# Shaping a minibinder against a (2Fe-2S) ferredoxin domain

A phenylalanine on a β-strand marks this site, with a histidine-bearing helix running nearby. The target is a (2Fe-2S) ferredoxin domain-containing protein from Eubacteriales, and the binder is a 65-residue minibinder with two helices. All structures and binding outcomes here are computed, not measured.

Target sequence: MIELNVCIGSSCHVNGAHNVATSFQHLIEEYGLHDQINFAASFCMRQCGAQGVSVRLNGEPHRIAAESARTWFRENVLPLAGK

Starting binder: SPEDQRILAGQTEFLSMLLQQIREAENNPGASRKRVAMLRRNFEKLMGEHEEFRAEVEARAAAAN

That phenylalanine is target F43. The binder's first helix lies against it and target H18, while the second follows the target strand from F39 to F43 and reaches target Q25, H26 and E29. Each mutant is made from the incumbent, the best design so far, and compared with it.

## 1. Positions 7, 15 and 32

Does a mutant with I to F at position 7, L to M at position 15 and S to D at position 32 gain or lose affinity?

Result: It loses predicted affinity. In the first helix, F7 and M15 keep their predecessors' contacts with target M45 and F43, and F7 adds target S10. In the loop, D32 gives up serine's hydrogen bonds to target E29, possibly through charge repulsion. Bonds to target T22 and H26 also disappear, and no single edit can be blamed.

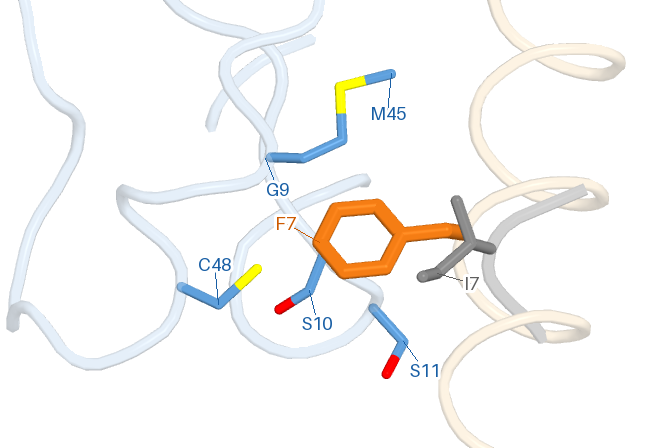
I to F at position 7, with the old side chain gray, the new one orange and target residues, including S10 and M45, blue. Here and below, any dashes link polar atoms that lie close in one sampled model; the text goes by what most predictions agree on, which may be fewer bonds.

## 2. Positions 21, 39 and 53

Do Q to V at position 21, L to Y at position 39 and F to E at position 53 cost affinity?

Result: Yes, the predicted loss is large. The original residues, spread over both helices, hydrogen-bond to target T22 and rest against target Q25 and M45, respectively. The mutant cannot be placed reliably, so the damaging change is unknown.

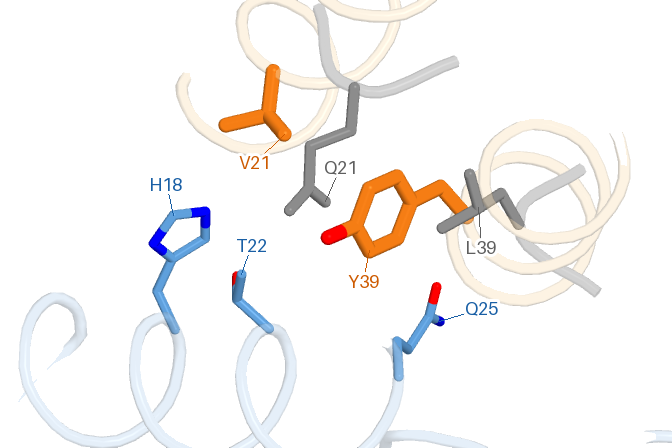
Q to V at position 21 and L to Y at position 39, with target H18, T22 and Q25.

## 3. Positions 32, 34 and 46

Should a mutant with S to K at position 32, K to N at position 34 and L to I at position 46 bind worse than the incumbent?

Result: Yes, it is predicted to bind far worse, with no dependable binding geometry. In the incumbent, S32 bonds to target E29, K34 forms a salt bridge with target D35, and L46 covers target A41 through F43. Removing the charge or branching the helical side chain closer to its backbone could hurt, but these effects are not separated.

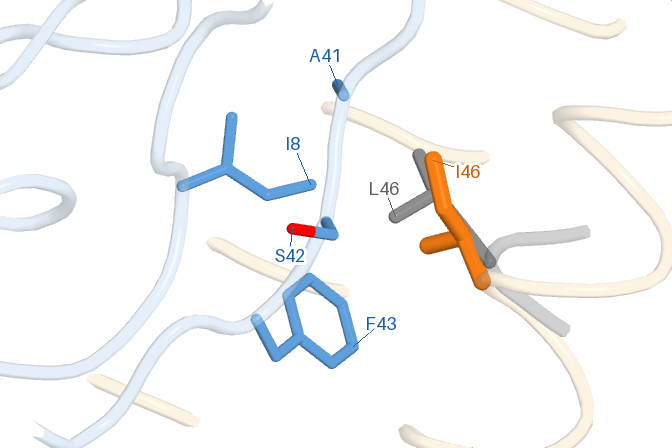
L to I at position 46, with target I8, A41, S42 and F43.

## 4. Position 45

How does K to Y at position 45 change affinity?

Result: It probably lowers it sharply, by prediction. From the second helix, K45 hydrogen-bonds to target S42 and the backbone of target A41. A rigid ring may be unable to reproduce those bonds, though the mutant's placement is too uncertain to tell.

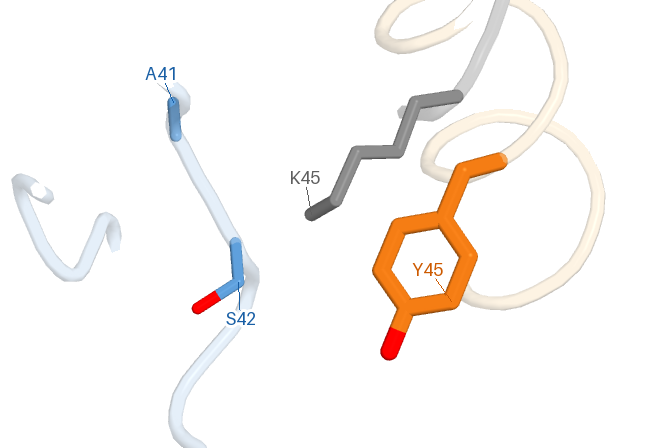
K to Y at position 45, with target A41 and S42.

## 5. Position 14

Does the binder gain or lose affinity with F to N at position 14?

Result: It loses modelled affinity. F14, in the first helix, nestles among target I8, H18 and F43. The smaller, polar asparagine no longer reaches H18, and binder R35 loses its bond to target H26. This patch appears to suit a large nonpolar ring.

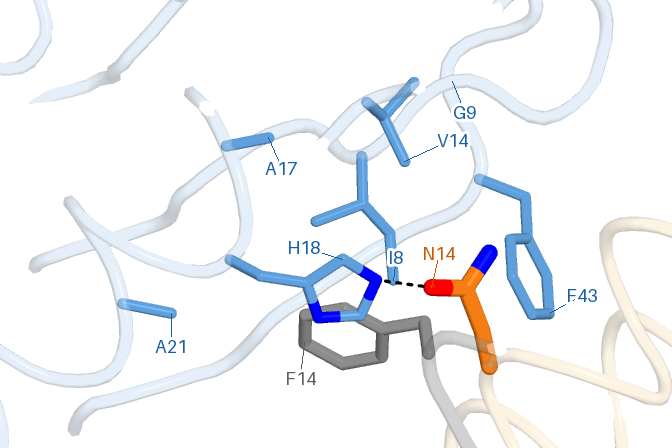
F to N at position 14, with target residues including I8, H18 and F43.

## 6. Position 11

Is affinity lost with Q to I at position 11?

Result: Yes, predicted affinity falls steeply. Q11 lies against target F43 from the first helix, and the mutant has no trustworthy fit to compare. Hydrophobicity alone is apparently not enough beside this ring.

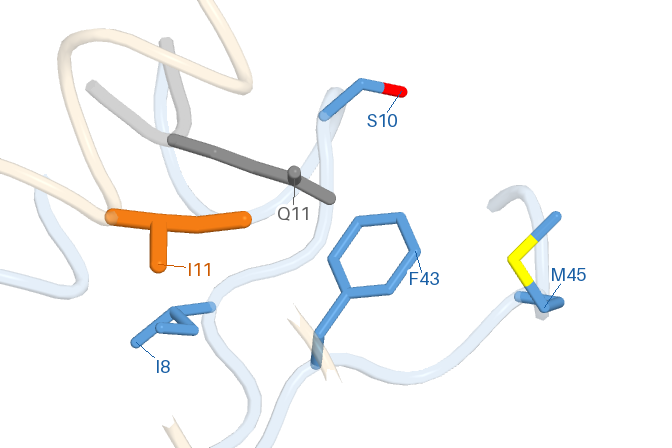
Q to I at position 11, with target I8, S10, F43 and M45.

## 7. Position 38

Would M to W at position 38 make binding worse than the incumbent's?

Result: Yes, weaker binding is expected. In the second helix, M38 touches target Q25, H34 and F39. Tryptophan trades H34 for target I28 and bonds to the F39 backbone, but binder S32 and R35 lose their hydrogen bonds to target E29 and H26. Its bulk may displace these neighbours.

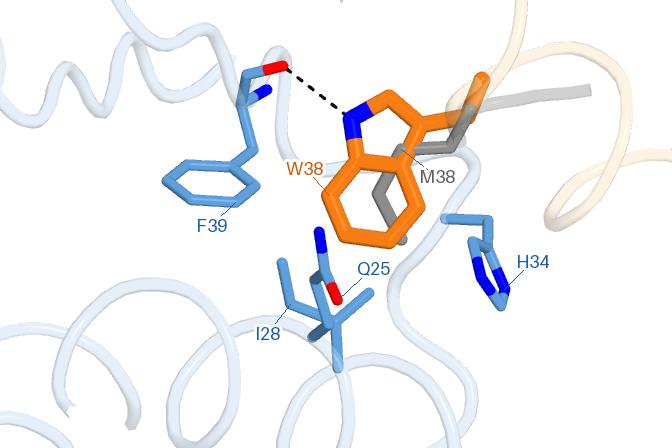
M to W at position 38, with target Q25, I28, H34 and F39.

## 8. Position 45

What does K to P at position 45 do to affinity?

Result: It lowers computed affinity. Proline makes no lasting contact in place of lysine's bonds to target A41 and S42, and bonds to target T22 and E29 vanish too. It cannot donate a hydrogen bond and may also distort the second helix.

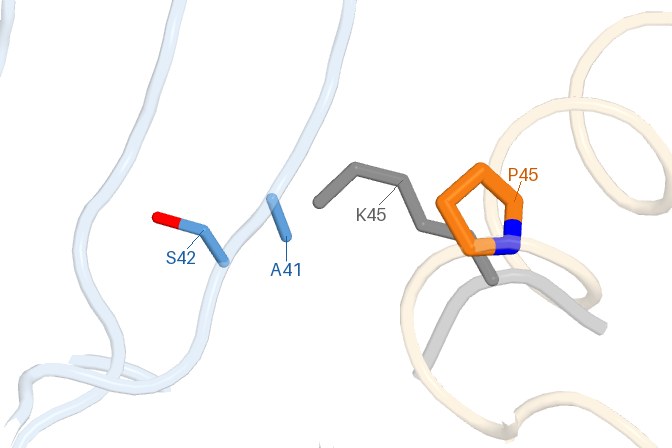
K to P at position 45, with target A41 and S42.

## 9. Position 49

Is affinity gained or lost with E to R at position 49?

Result: Much of the predicted affinity is lost, and no reliable complex emerges. E49, in the second helix, touches target S42 and hydrogen-bonds to the backbone of target F43. Glutamate can accept a bond from a backbone NH, a role arginine presumably cannot fill.

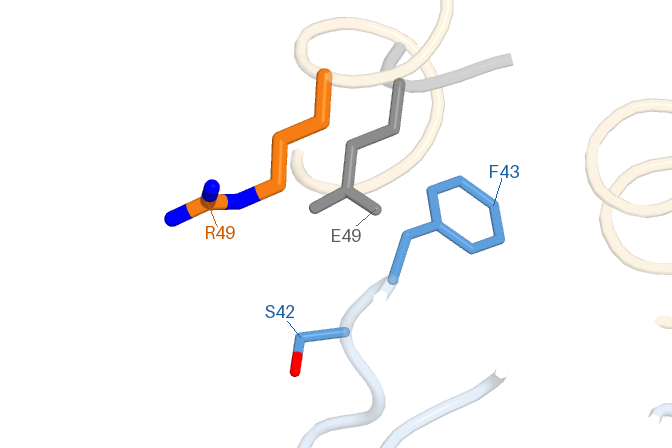
E to R at position 49, with target S42 and F43.

## 10. Position 35

Does the mutant with R to Y at position 35 lose affinity?

Result: No, it gains predicted affinity and becomes the incumbent. Early in the second helix, tyrosine keeps arginine's hydrogen bond to target H26 and contact with target E29, and adds packing against target Q25, H26 and H34. Binder L46 also reaches target I8. A broad ring with a polar tip seems well matched to this surface.

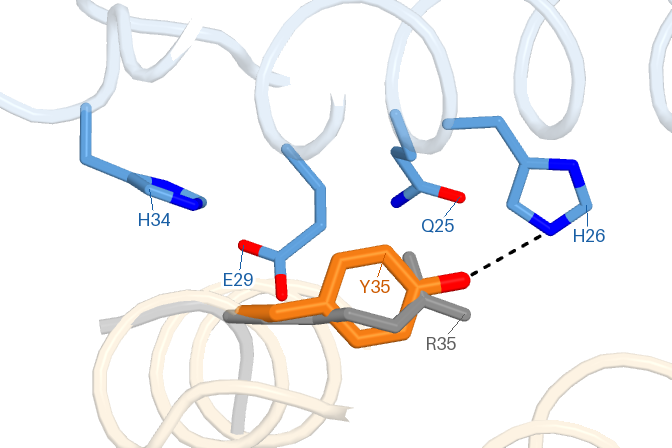
R to Y at position 35, with target Q25, H26, E29 and H34.

## 11. Positions 20, 21 and 42

Should Q to R at position 20, Q to D at position 21 and N to Q at position 42 weaken binding?

Result: No, better binding is predicted, and all three edits join Y35 in the incumbent. In the first helix, position 20 stays off the target, while D21 hydrogen-bonds to target H18, which Q21 only brushes in the preceding incumbent. Q42 retains asparagine's bonds to the backbone of target F39 and A41 and adds contact with target A40. Binder M17 also gains target V14. The credit cannot be assigned to one edit.

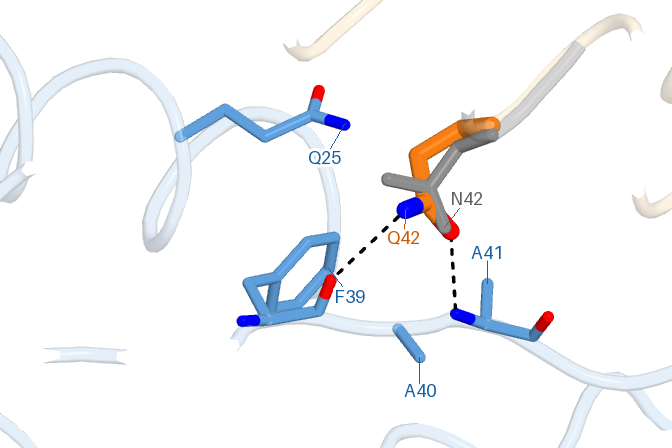
N to Q at position 42, with target Q25, F39, A40 and A41.

## 12. Position 57

How does V to A at position 57 affect affinity?

Result: Predicted affinity is about unchanged, so the incumbent stays. Neither side chain, late in the second helix, keeps in contact with the target.

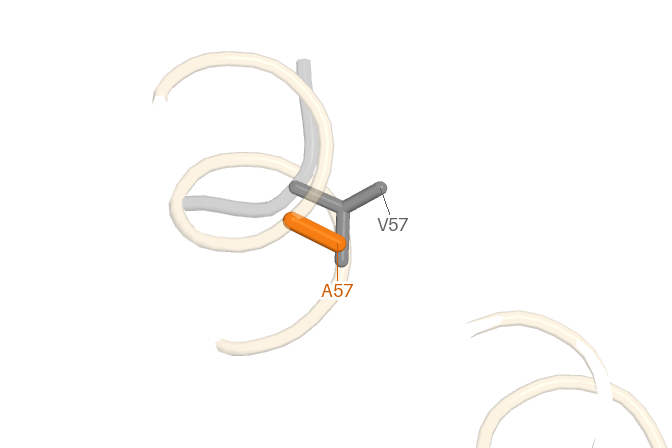
V to A at position 57, with no target residue near enough to draw.

## 13. Position 11

Does Q to F at position 11 bring a gain or a loss in affinity?

Result: It brings a predicted loss. The new ring still meets target F43, but binder L15 loses that contact, binder M38 leaves target F39, and binder I7 shifts from target S10 to M45. With isoleucine also faring poorly, glutamine's flexibility or polarity may matter here.

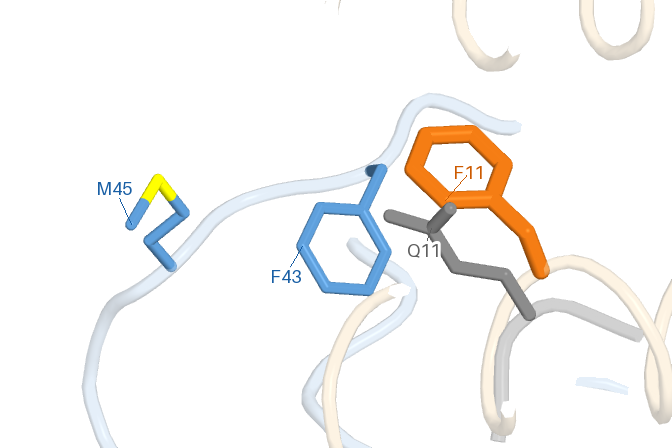
Q to F at position 11, with target F43 and M45.

## 14. Position 42

Does Q to H at position 42 reduce affinity?

Result: Yes, modelled affinity drops. Histidine bonds to target Q25 instead of the backbone of target F39 and A41, and binder M38 loses touch with F39. An amide, which both donates and accepts hydrogen bonds, seems a better partner for this strand.

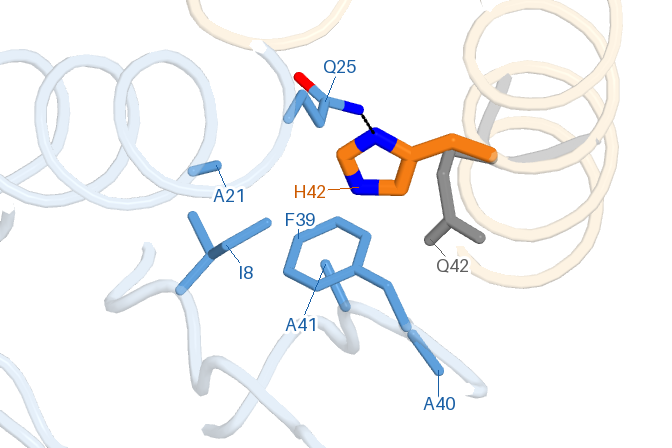
Q to H at position 42, with target residues including Q25, F39 and A41.

## 15. Position 50

Should the mutant with H to W at position 50 bind worse than the incumbent?

Result: No, it is expected to bind about the same, and the edit is not kept. Either ring only grazes target F43 from the second helix. Binder I7 loses target S10 at no evident cost.

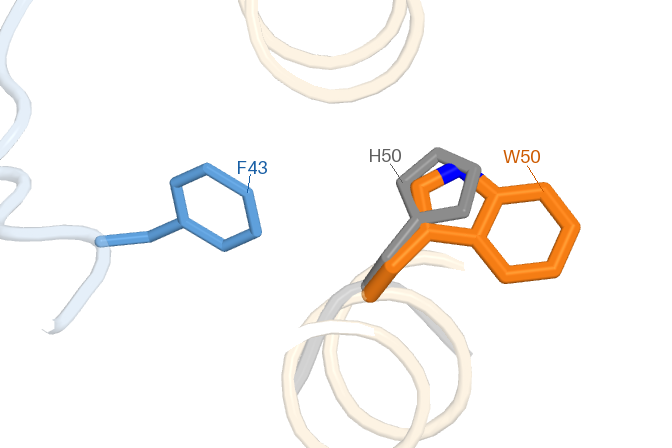
H to W at position 50, with target F43.

## 16. Positions 17, 22 and 57

How do M to R at position 17, I to V at position 22 and V to A at position 57 change affinity?

Result: They leave predicted affinity roughly level, and the incumbent stands. In the first helix, R17 keeps methionine's contact with target H18 and exchanges packing against target V14 for a hydrogen bond to target N15, perhaps an even trade. Positions 22 and 57 stay clear of the target.

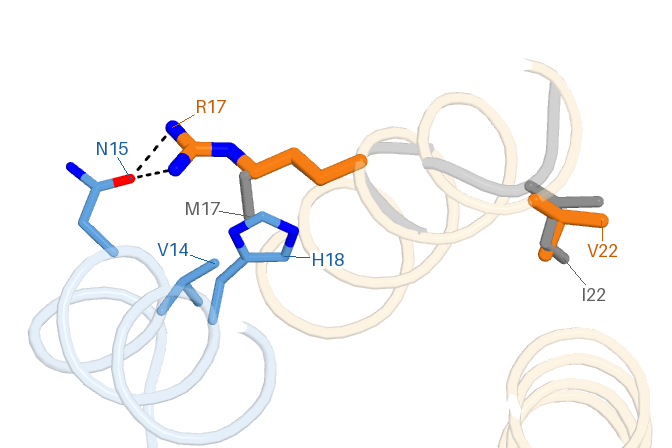
M to R at position 17 and I to V at position 22, with target V14, N15 and H18.

## 17. Position 35

Does the binder gain or lose affinity with Y to E at position 35?

Result: It loses a great deal of predicted affinity. Glutamate merely skims target Q25, H26 and E29, without tyrosine's packing or hydrogen bond. Binder S32 also loses its backbone bond to E29, and binder L15 leaves target F43. Repulsion from E29 may compound the loss of the ring.

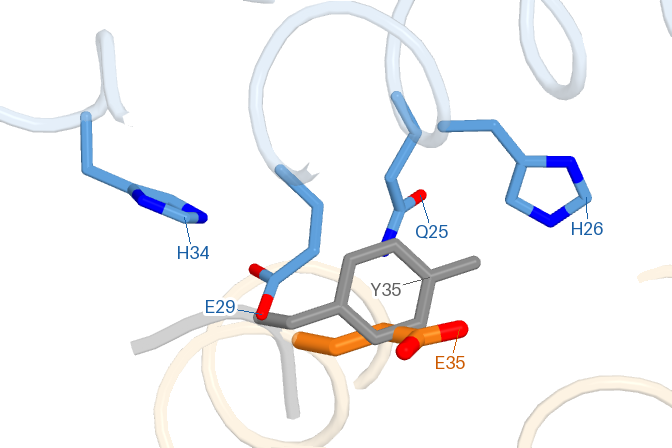
Y to E at position 35, with target Q25, H26, E29 and H34.

## 18. Position 5

Is affinity lost with Q to E at position 5?

Result: No, predicted affinity rises, and this mutant becomes the incumbent. Neither residue, early in the first helix, holds a contact with the target, so the contacts do not explain the gain.

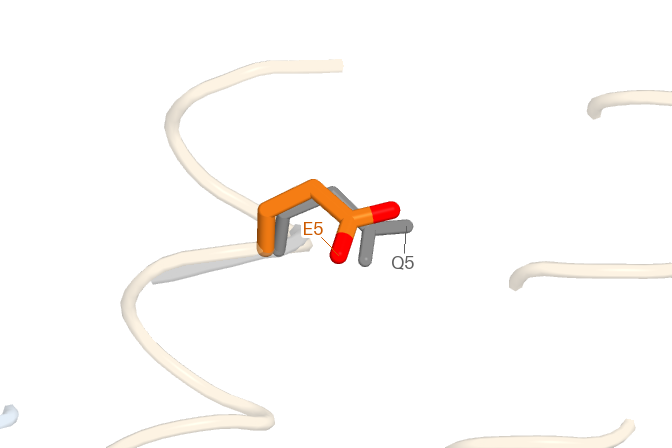
Q to E at position 5, with no target residue near enough to draw.

## 19. Position 13

Would E to N at position 13 weaken binding relative to the incumbent?

Result: No, computed binding is about the same, and the edit is not carried forward. E13 leans on target V14 from the first helix, whereas the shorter asparagine scarcely reaches it, suggesting that this contact matters little.

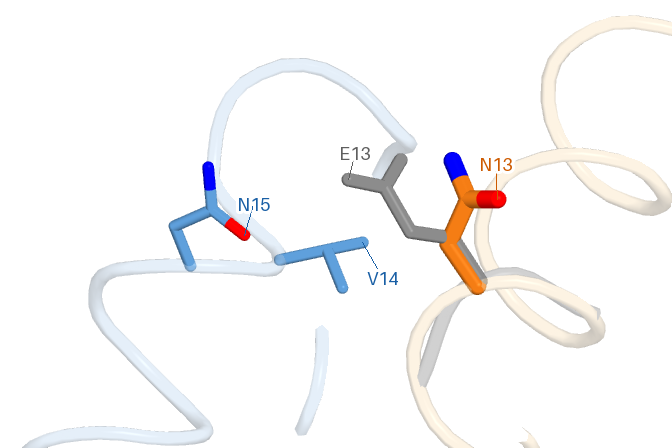
E to N at position 13, with target V14 and N15.

## What does this target want from a binder?

The best design overall is mutant 18: SPEDERILAGQTEFLSMLLRDIREAENNPGASRKYVAMLRRQFEKLMGEHEEFRAEVEARAAAAN

It carries Q to E at position 5, Q to R at position 20, Q to D at position 21, R to Y at position 35 and N to Q at position 42. It is predicted to bind far better than the starting design, with a confidently modelled interface.

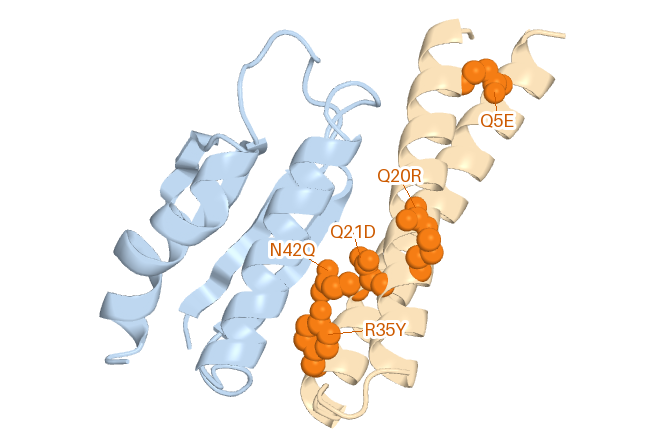
The final complex, with the target pale blue, the binder pale orange and side chains that differ from the start as orange spheres.

Along the target strand, the predictions favor side chains that hydrogen-bond to its backbone: an amide at binder position 42, lysine at 45 and glutamate at 49. Around target F43, they favor phenylalanine at binder position 14 and glutamine at 11. Binder L15 and L46 complete that patch, though neither is tested alone.

Against the target helix, they favor tyrosine at binder position 35, the clearest gain explained by contacts, and flexible methionine at 38. Binder D21, S32 and K34 supply polar links to target H18, E29 and D35, but their individual worth is unresolved. Glutamate at binder position 5 helps for no visible reason, while positions 13, 17, 22, 50 and 57 tolerate the edits tried.

In the binder, the predictions argue against isoleucine or phenylalanine at 11, a small polar residue at 14, glutamate at 35, tryptophan at 38, histidine at 42, tyrosine or proline at 45, and charge reversal at 49.